Mutations in a minibinder against an Actinomycetes homeodomain-like domain-containing protein

Target sequence: MPGPRAVTIMLSAAEREVLTRWERSPKTAQALALRARIVLACAGGGTNGQVAAAAGVSVATVAKWRNRFAAHRLGGLSDEARPGRPRTVSEAQVREVITKTLEQAPPDGDTHWSSRSMAAASGLSQSTVSRIWRAFDLEPANRPRTNDSGR

Starting binder sequence: MTLEELKKELKEAEEKFAYYIKKFDKYDNLSEIDKEKREEYSKKARKYNGKMVHWAVRVSELEEEIEELEKELAQ

A model of the two together, with the target as the first chain:
Amino acid sequence: MPGPRAVTIMLSAAEREVLTRWERSPKTAQALALRARIVLACAGGGTNGQVAAAAGVSVATVAKWRNRFAAHRLGGLSDEARPGRPRTVSEAQVREVITKTLEQAPPDGDTHWSSRSMAAASGLSQSTVSRIWRAFDLEPANRPRTNDSGR
Amino acid sequence: MTLEELKKELKEAEEKFAYYIKKFDKYDNLSEIDKEKREEYSKKARKYNGKMVHWAVRVSELEEEIEELEKELAQ
Repeated sequence: MPGPRAVTIMLSAAEREVLTRWERSPKTAQALALRARIVLACAGGGTNGQVAAAAGVSVATVAKWRNRFAAHRLGGLSDEARPGRPRTVSEAQVREVITKTLEQAPPDGDTHWSSRSMAAASGLSQSTVSRIWRAFDLEPANRPRTNDSGR
Repeated sequence: MTLEELKKELKEAEEKFAYYIKKFDKYDNLSEIDKEKREEYSKKARKYNGKMVHWAVRVSELEEEIEELEKELAQ
């Protein structure tokens, strides 16, 4: 029998968009761009040997990144050891703030959310709300006064 | 959450993902064109890369939840 077969990689549309940009962008660290190239090639059906030859790396390197992506997806490709990284809110909390900001009317008849009112509604601090709004370009000066219906 | 509610969240997550893809592409390109503001635009591109990844993960999570619920409802 042949040895263990390489795990099949199937990419979501979202994963493909991210990996393509990591591979393409000159600002992506060389290691991350290489890992994205490896995973994209694995998703194209290449064996570890074919991918290794195309990427100029060892078969062991390909197997490493194929297996890490299979286990941990995009997060498995980052060597993010980021000690001291700023406290990040959970994905659910970020989604909640964004959704409330874009889809819900503020309380008390205000036309716009304030950081104070959003903090109260989301259970986050005002500084955290301000960081989320800044990160997502939702600060009051940058938001439309009224959203279109529903979307 | 109901299947309908999950699908609504997925659509919203996909819209956010598309938004941050556009922001990343914008500042990635600007960092290559505008030498005077290269560092400023590169910092923004790195920020939007993080946002882009965040929403890609959320889309994937919602797709899995929807798939699981659809399997349960088909039983």

The 75-residue binder initially met the target through two helices. On helix 1, F17 lay against target A14, E17 and V18, I21 against target E17, and F24 against target R21. Binder D25 and E32 formed salt bridges with target R21 and K27, respectively, and D28 hydrogen-bonded to target S25. On helix 2, N49 and V53 met target W22, while M52 covered target V18 and R21.

All structures and outcomes were computational predictions, and none was confirmed by experiment. Each round mutated the best binder so far, called the baseline, and was compared with it.

Round 1. H54N and W55Y changed two helix 2 residues that had no lasting contact with the target. The pair was expected to hurt. Neither replacement found a steady partner and the binder shifted position, so direct contacts did not explain the loss.

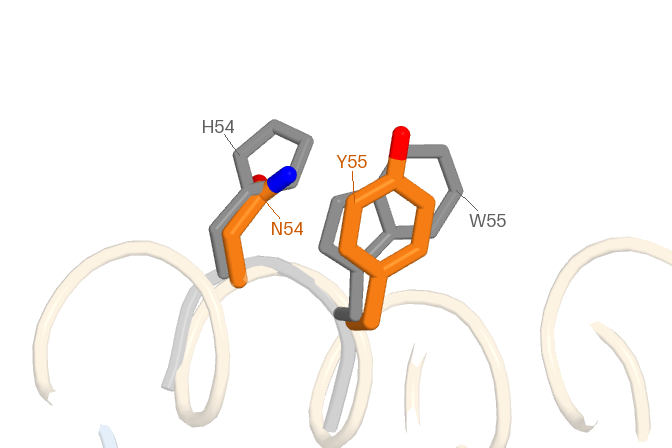
H54N and W55Y with the old binder overlaid on the new pose, old side chains in gray and new in orange; target residues, blue in close-ups, are too distant to appear. Only one of the repeated predictions is pictured each time, with dashes for its possible hydrogen bonds; the description keeps to bonds found in a majority of the models.

Round 2. K16Y replaced a helix 1 lysine that did not consistently touch the target. It was expected to hurt severely. The variant could not be placed with confidence, and no lost contact of the lysine accounted for this.

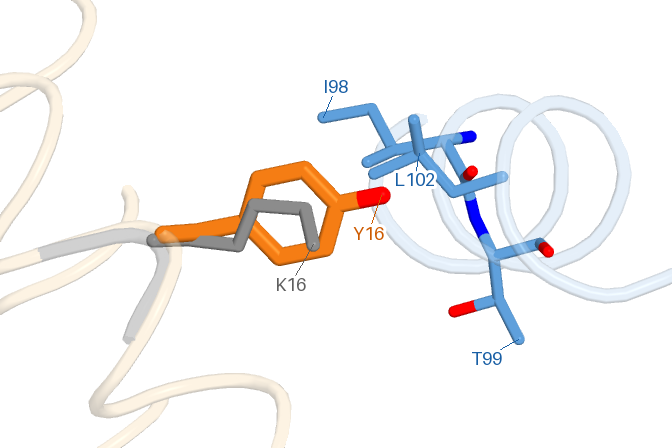
K16Y overlaid on the earlier pose, with target I98, T99 and L102.

Round 3. R58K altered a helix 2 arginine lying near the similarly charged target R95. Little change was expected, and the starting design remained the baseline. The binder moved and the lysine grazed target E103, apparently too lightly to bring a benefit.

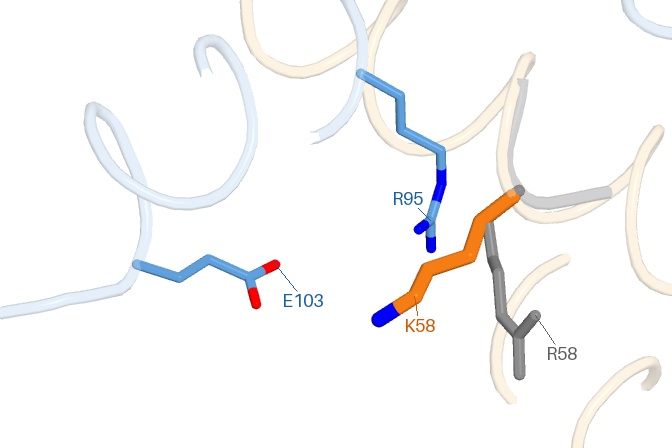
R58K with target R95 and E103, the old binder overlaid on the new pose.

Round 4. V57I enlarged a helix 2 valine that had no steady partner. The mutation was expected to help and entered the baseline. In a shifted pose, I57 rested against target E91 and R95. Binder N49 gained a hydrogen bond to the backbone of target F136, K51 a salt bridge to target E103, and V53 contact with target I98. The extra carbon probably reached the nonpolar stems of the two charged residues and helped seat the helix.

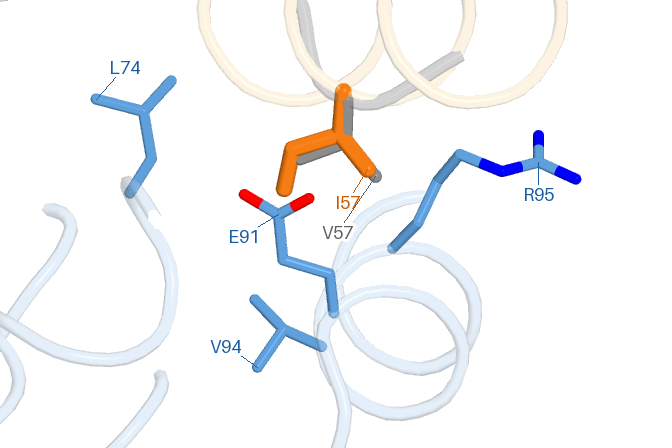
V57I with target L74, E91, V94 and R95, the old binder overlaid on the new pose.

Round 5. S42T and K43R changed neighbors on helix 2, where the serine lay against target K27 and the lysine brushed target N142. Together they were expected to help, and both were kept. T42 only grazed target K27, R43 had no steady contact, and binder K51 lost its packing against target L102. These contacts left the gain unexplained.

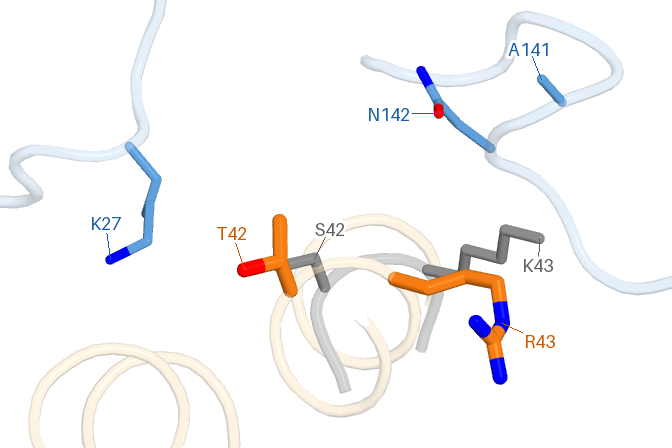
S42T and K43R with target K27, A141 and N142.

Round 6. K44R and E63Y, both on helix 2, replaced a lysine without a steady partner and a glutamate that skimmed target S12. The combination was expected to hurt greatly. Contacts at both positions stayed much the same, although binder M52 came away from target R21. The cause of so large a loss was unclear.

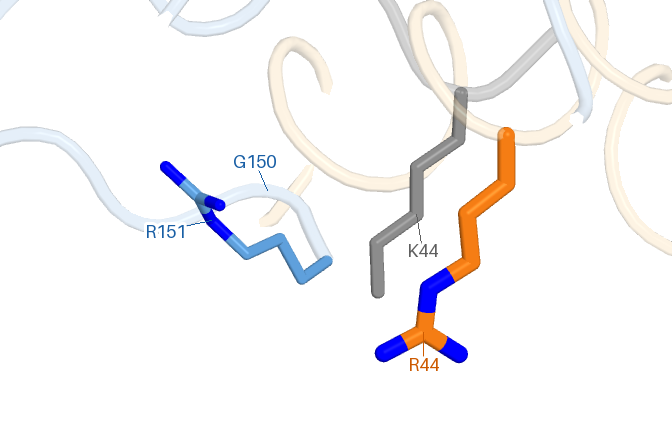
K44R with target G150 and R151.

Round 7. F17T, K44R and M52G were made together. F17 had covered target A14, E17 and V18, M52 had met target V18 and R21, and K44 had no regular contact. This set was expected to hurt badly, and no reliable pose emerged. Removing two large nonpolar side chains around target V18 was a plausible cause, though the individual effects were not separated.

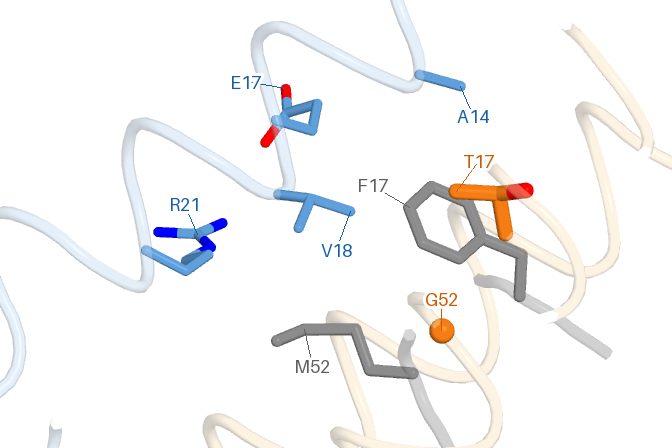
F17T and M52G with target A14, E17, V18 and R21.

Round 8. D25S changed the helix 1 aspartate paired with target R21, and H54M changed a histidine that by now lay against target I98 and T99, hydrogen-bonding to the latter. They were expected to hurt substantially. S25 hydrogen-bonded to target E17 and R21, and M54 met target R95, T99 and E103. The binder shifted, however, separating D28 from target S25 and E32 from target P26. The new contacts apparently did not repay these losses and that of the salt bridge.

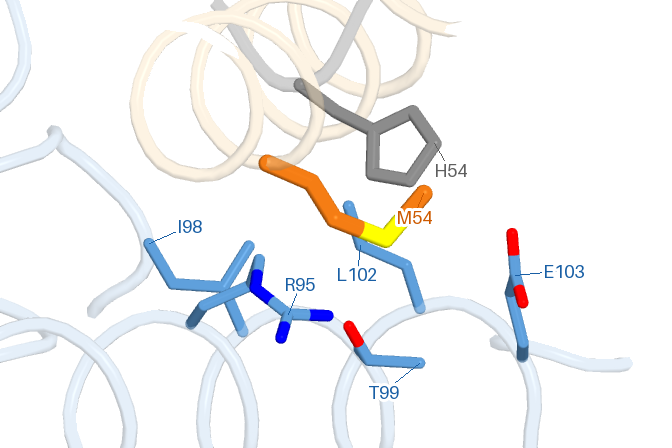
H54M with target R95, I98, T99, L102 and E103.

Round 9. D28K, R46M and I57F spanned both helices. D28 had hydrogen-bonded to target S25, R46 had formed a salt bridge with target D137, and I57 had rested on target E91 and R95. The trio was expected to hurt severely. K28 had no steady partner, M46 met target N142, and F57 spread across target L74, E91, V94, R95 and I98 in a displaced pose. Lost polar interactions may have outweighed the broader packing.

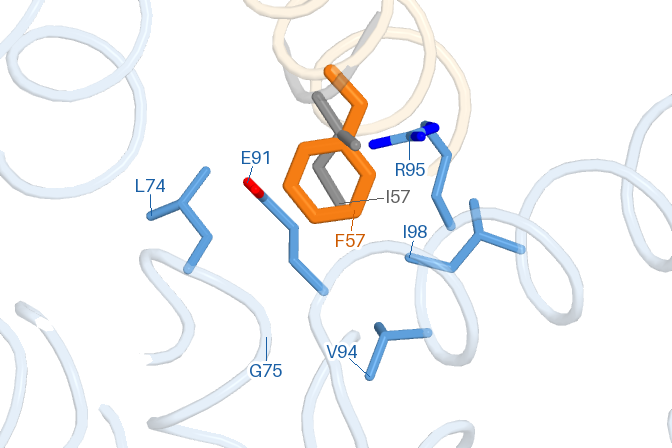
I57F with target L74, G75, E91, V94, R95 and I98.

Round 10. F17I alone replaced the ring lying over target A14, E17 and V18. It was expected to hurt. The isoleucine scarcely reached target V18, while binder E32 and M52 lost packing against target P26 and R21, respectively. A smaller, branched side chain probably could not cover the helical surface as the flat ring had.

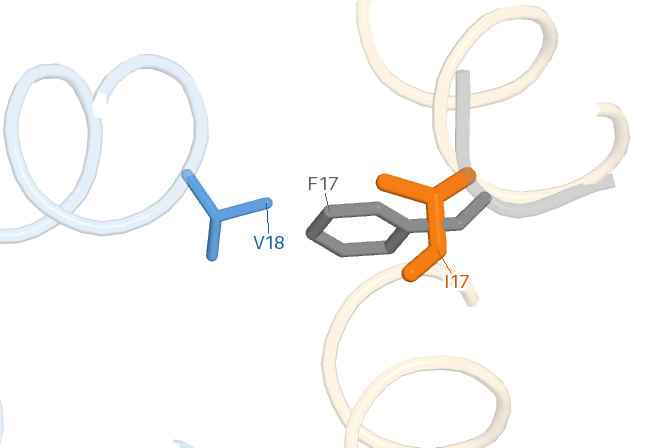
F17I with target V18, the old binder overlaid on the new pose.

Round 11. H54K exchanged the histidine that touched target I98 and hydrogen-bonded to target T99. It was expected to make little difference and was not kept. The lysine lay along target R95 and T99 and formed a salt bridge with target E103, suggesting a roughly even trade of polar interactions.

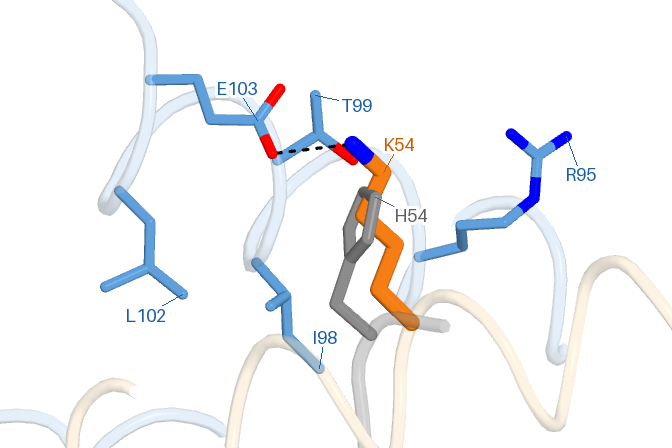
H54K with target R95, I98, T99, L102 and E103.

Round 12. K47R, E61N and E63Y all fell on helix 2. K47 had no steady contact, E61 formed a salt bridge with target R95, and E63 grazed target S12. Jointly they were expected to hurt greatly. R47 reached target L102, but N61 only brushed target E91 and R95, and Y63 had no lasting partner. Losing the salt bridge may have contributed, as may E63Y, which was shared with round 6.

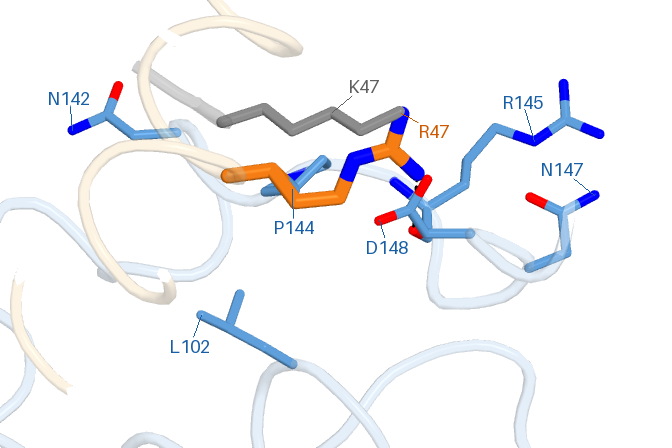
K47R with target L102, N142, P144, R145, N147 and D148.

Round 13. G50N, K51Q and V53F altered the middle of helix 2. G50 had lightly touched target I98, L102 and L138, K51 had grazed target L102, and V53 had sat against target W22 and F136. The mutations were expected to hurt. N50 met target L102, Q51 skimmed target E103, and F53 added target L74, G75 and I98 to the valine's partners. The extra bulk may have fitted poorly where the helix already ran close to the target.

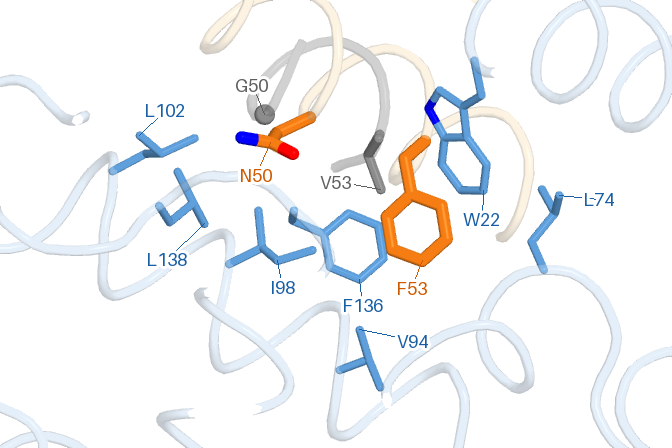
V53F and G50N with target W22, L74, V94, I98, L102, F136 and L138.

Round 14. E32F, V53M and H54Y replaced the glutamate beside target P26, the valine against target W22 and F136, and the histidine on target I98 and T99. They were expected to hurt badly. The pose became uncertain, so crowding by three larger side chains remained only a possible explanation.

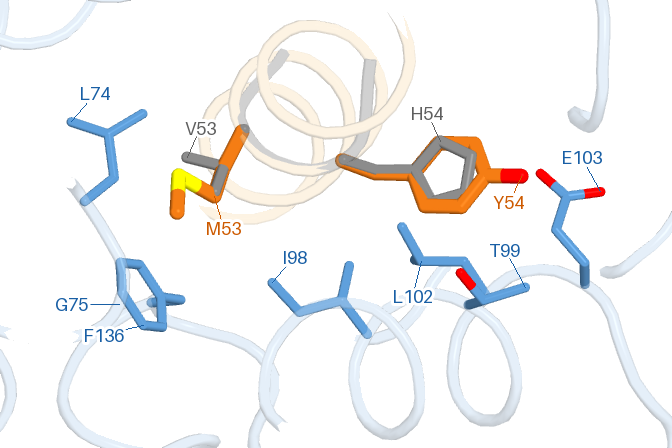
V53M and H54Y with target L74, G75, I98, T99, L102, E103 and F136.

Round 15. F17E substituted glutamate for the binder ring on target A14, E17 and V18. This single mutation was expected to hurt severely, and it left no dependable pose. The likely reason was the loss of nonpolar cover, compounded by a negative charge near the target's own E17.

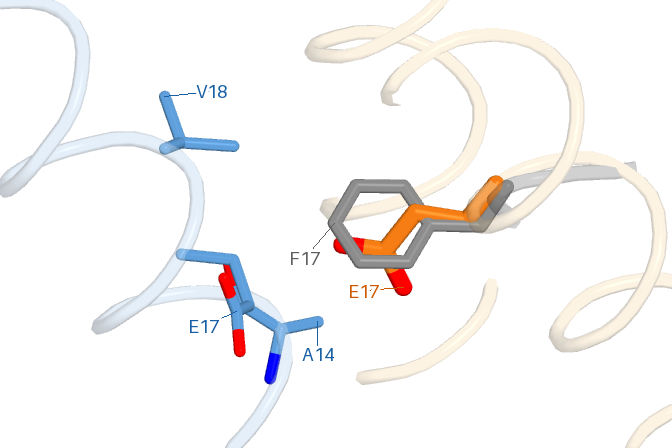
F17E overlaid on the earlier pose, with target A14, E17 and V18.

Round 16. F17H, D25N and I57L changed the ring over target A14, E17 and V18, the aspartate paired with target R21, and the isoleucine against target E91 and R95. The set was expected to hurt greatly, and the binder could not be positioned reliably. A more polar ring, a missing charge and different branching could each have contributed.

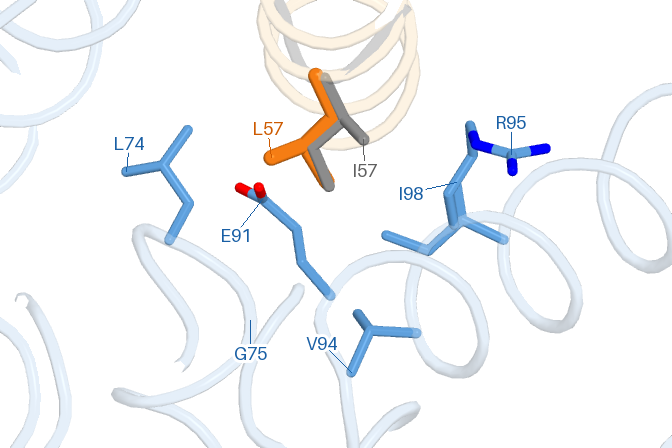
I57L overlaid on the earlier pose, with target L74, G75, E91, V94, R95 and I98.

Round 17. Y19K changed a helix 1 residue without steady target contact, R46H the arginine paired with target D137, and K51Y the lysine grazing target L102. The three were expected to help and joined the baseline. K19 remained unengaged, while H46 lay against target K27, D137 and N142 without the salt bridge. Y51 covered target L102 and E103 and hydrogen-bonded to the latter. Its ring and hydroxyl plausibly suited this adjacent nonpolar and acidic pair, although no mutation was tested alone.

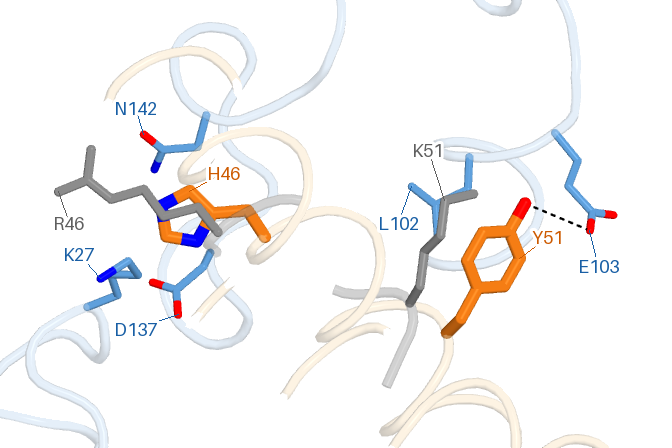
R46H and K51Y with target K27, L102, E103, D137 and N142.

Round 18. A45L and S60T enlarged two helix 2 residues, an alanine against target K27 and a serine brushing target S12 and E15. The pair was expected to help and was retained. L45 stayed against target K27, and T60 both touched and hydrogen-bonded to target S12. Binder D28 lost a salt bridge and S31 a hydrogen bond, both with target K27. A closer fit at either mutated position may have outweighed those losses.

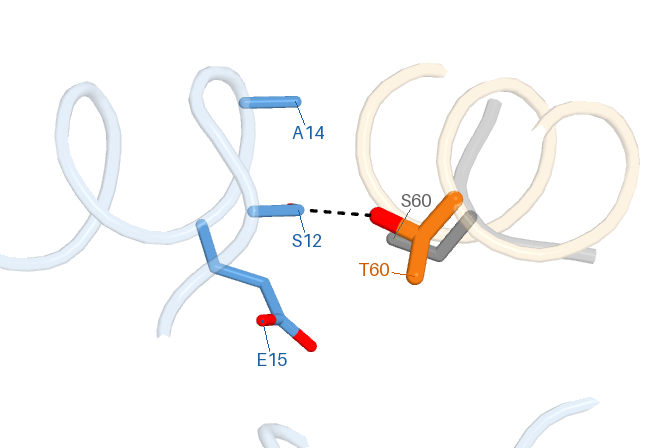
S60T with target S12, A14 and E15.

The best design came from round 18 and carried Y19K, S42T, K43R, A45L, R46H, K51Y, V57I and S60T. Together these were expected to help greatly relative to the start, and the interface was predicted with confidence.

Final binder sequence: MTLEELKKELKEAEEKFAKYIKKFDKYDNLSEIDKEKREEYTRKLHKYNGYMVHWAIRVTELEEEIEELEKELAQ

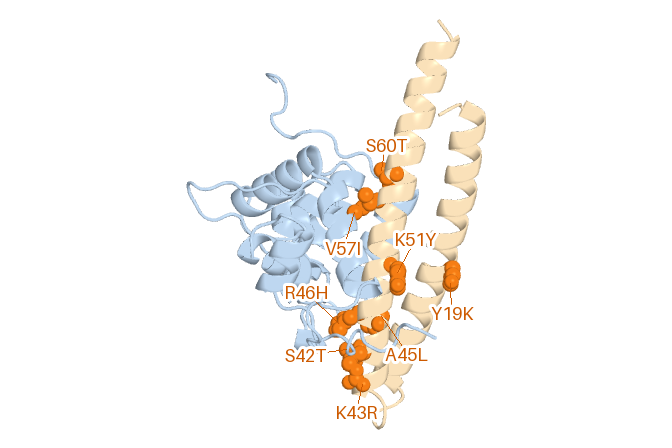
The final complex, with the target in pale blue, the binder in pale orange and side chains that differ from the start as orange spheres.

On binder helix 1, the predictions favored phenylalanine at 17 over target A14, E17 and V18, since both isoleucine and glutamate did worse as single mutations. The best design also kept acidic D25, D28 and E32 facing target R21, S25 and K27, respectively, although these were only ever changed in combinations.

On helix 2, the clearest preference was for isoleucine over valine at 57, against target E91 and R95. Combined mutations supported tyrosine at 51 beside target L102 and E103, histidine at 46 by target D137, leucine at 45 on target K27, and threonine at 60 on target S12. The favored interface retained N49 hydrogen-bonded to target W22 and the F136 backbone, nonpolar M52 and V53 on target V18 and W22, and acidic E61 opposite target R95. Binder position 54 accepted histidine or lysine about equally.

The predictions disfavored a smaller or charged residue at binder position 17, tyrosine at 16, and combinations that removed the acidic contacts or enlarged positions 50 and 53. Touching more target residues was not in itself enough to improve predicted binding.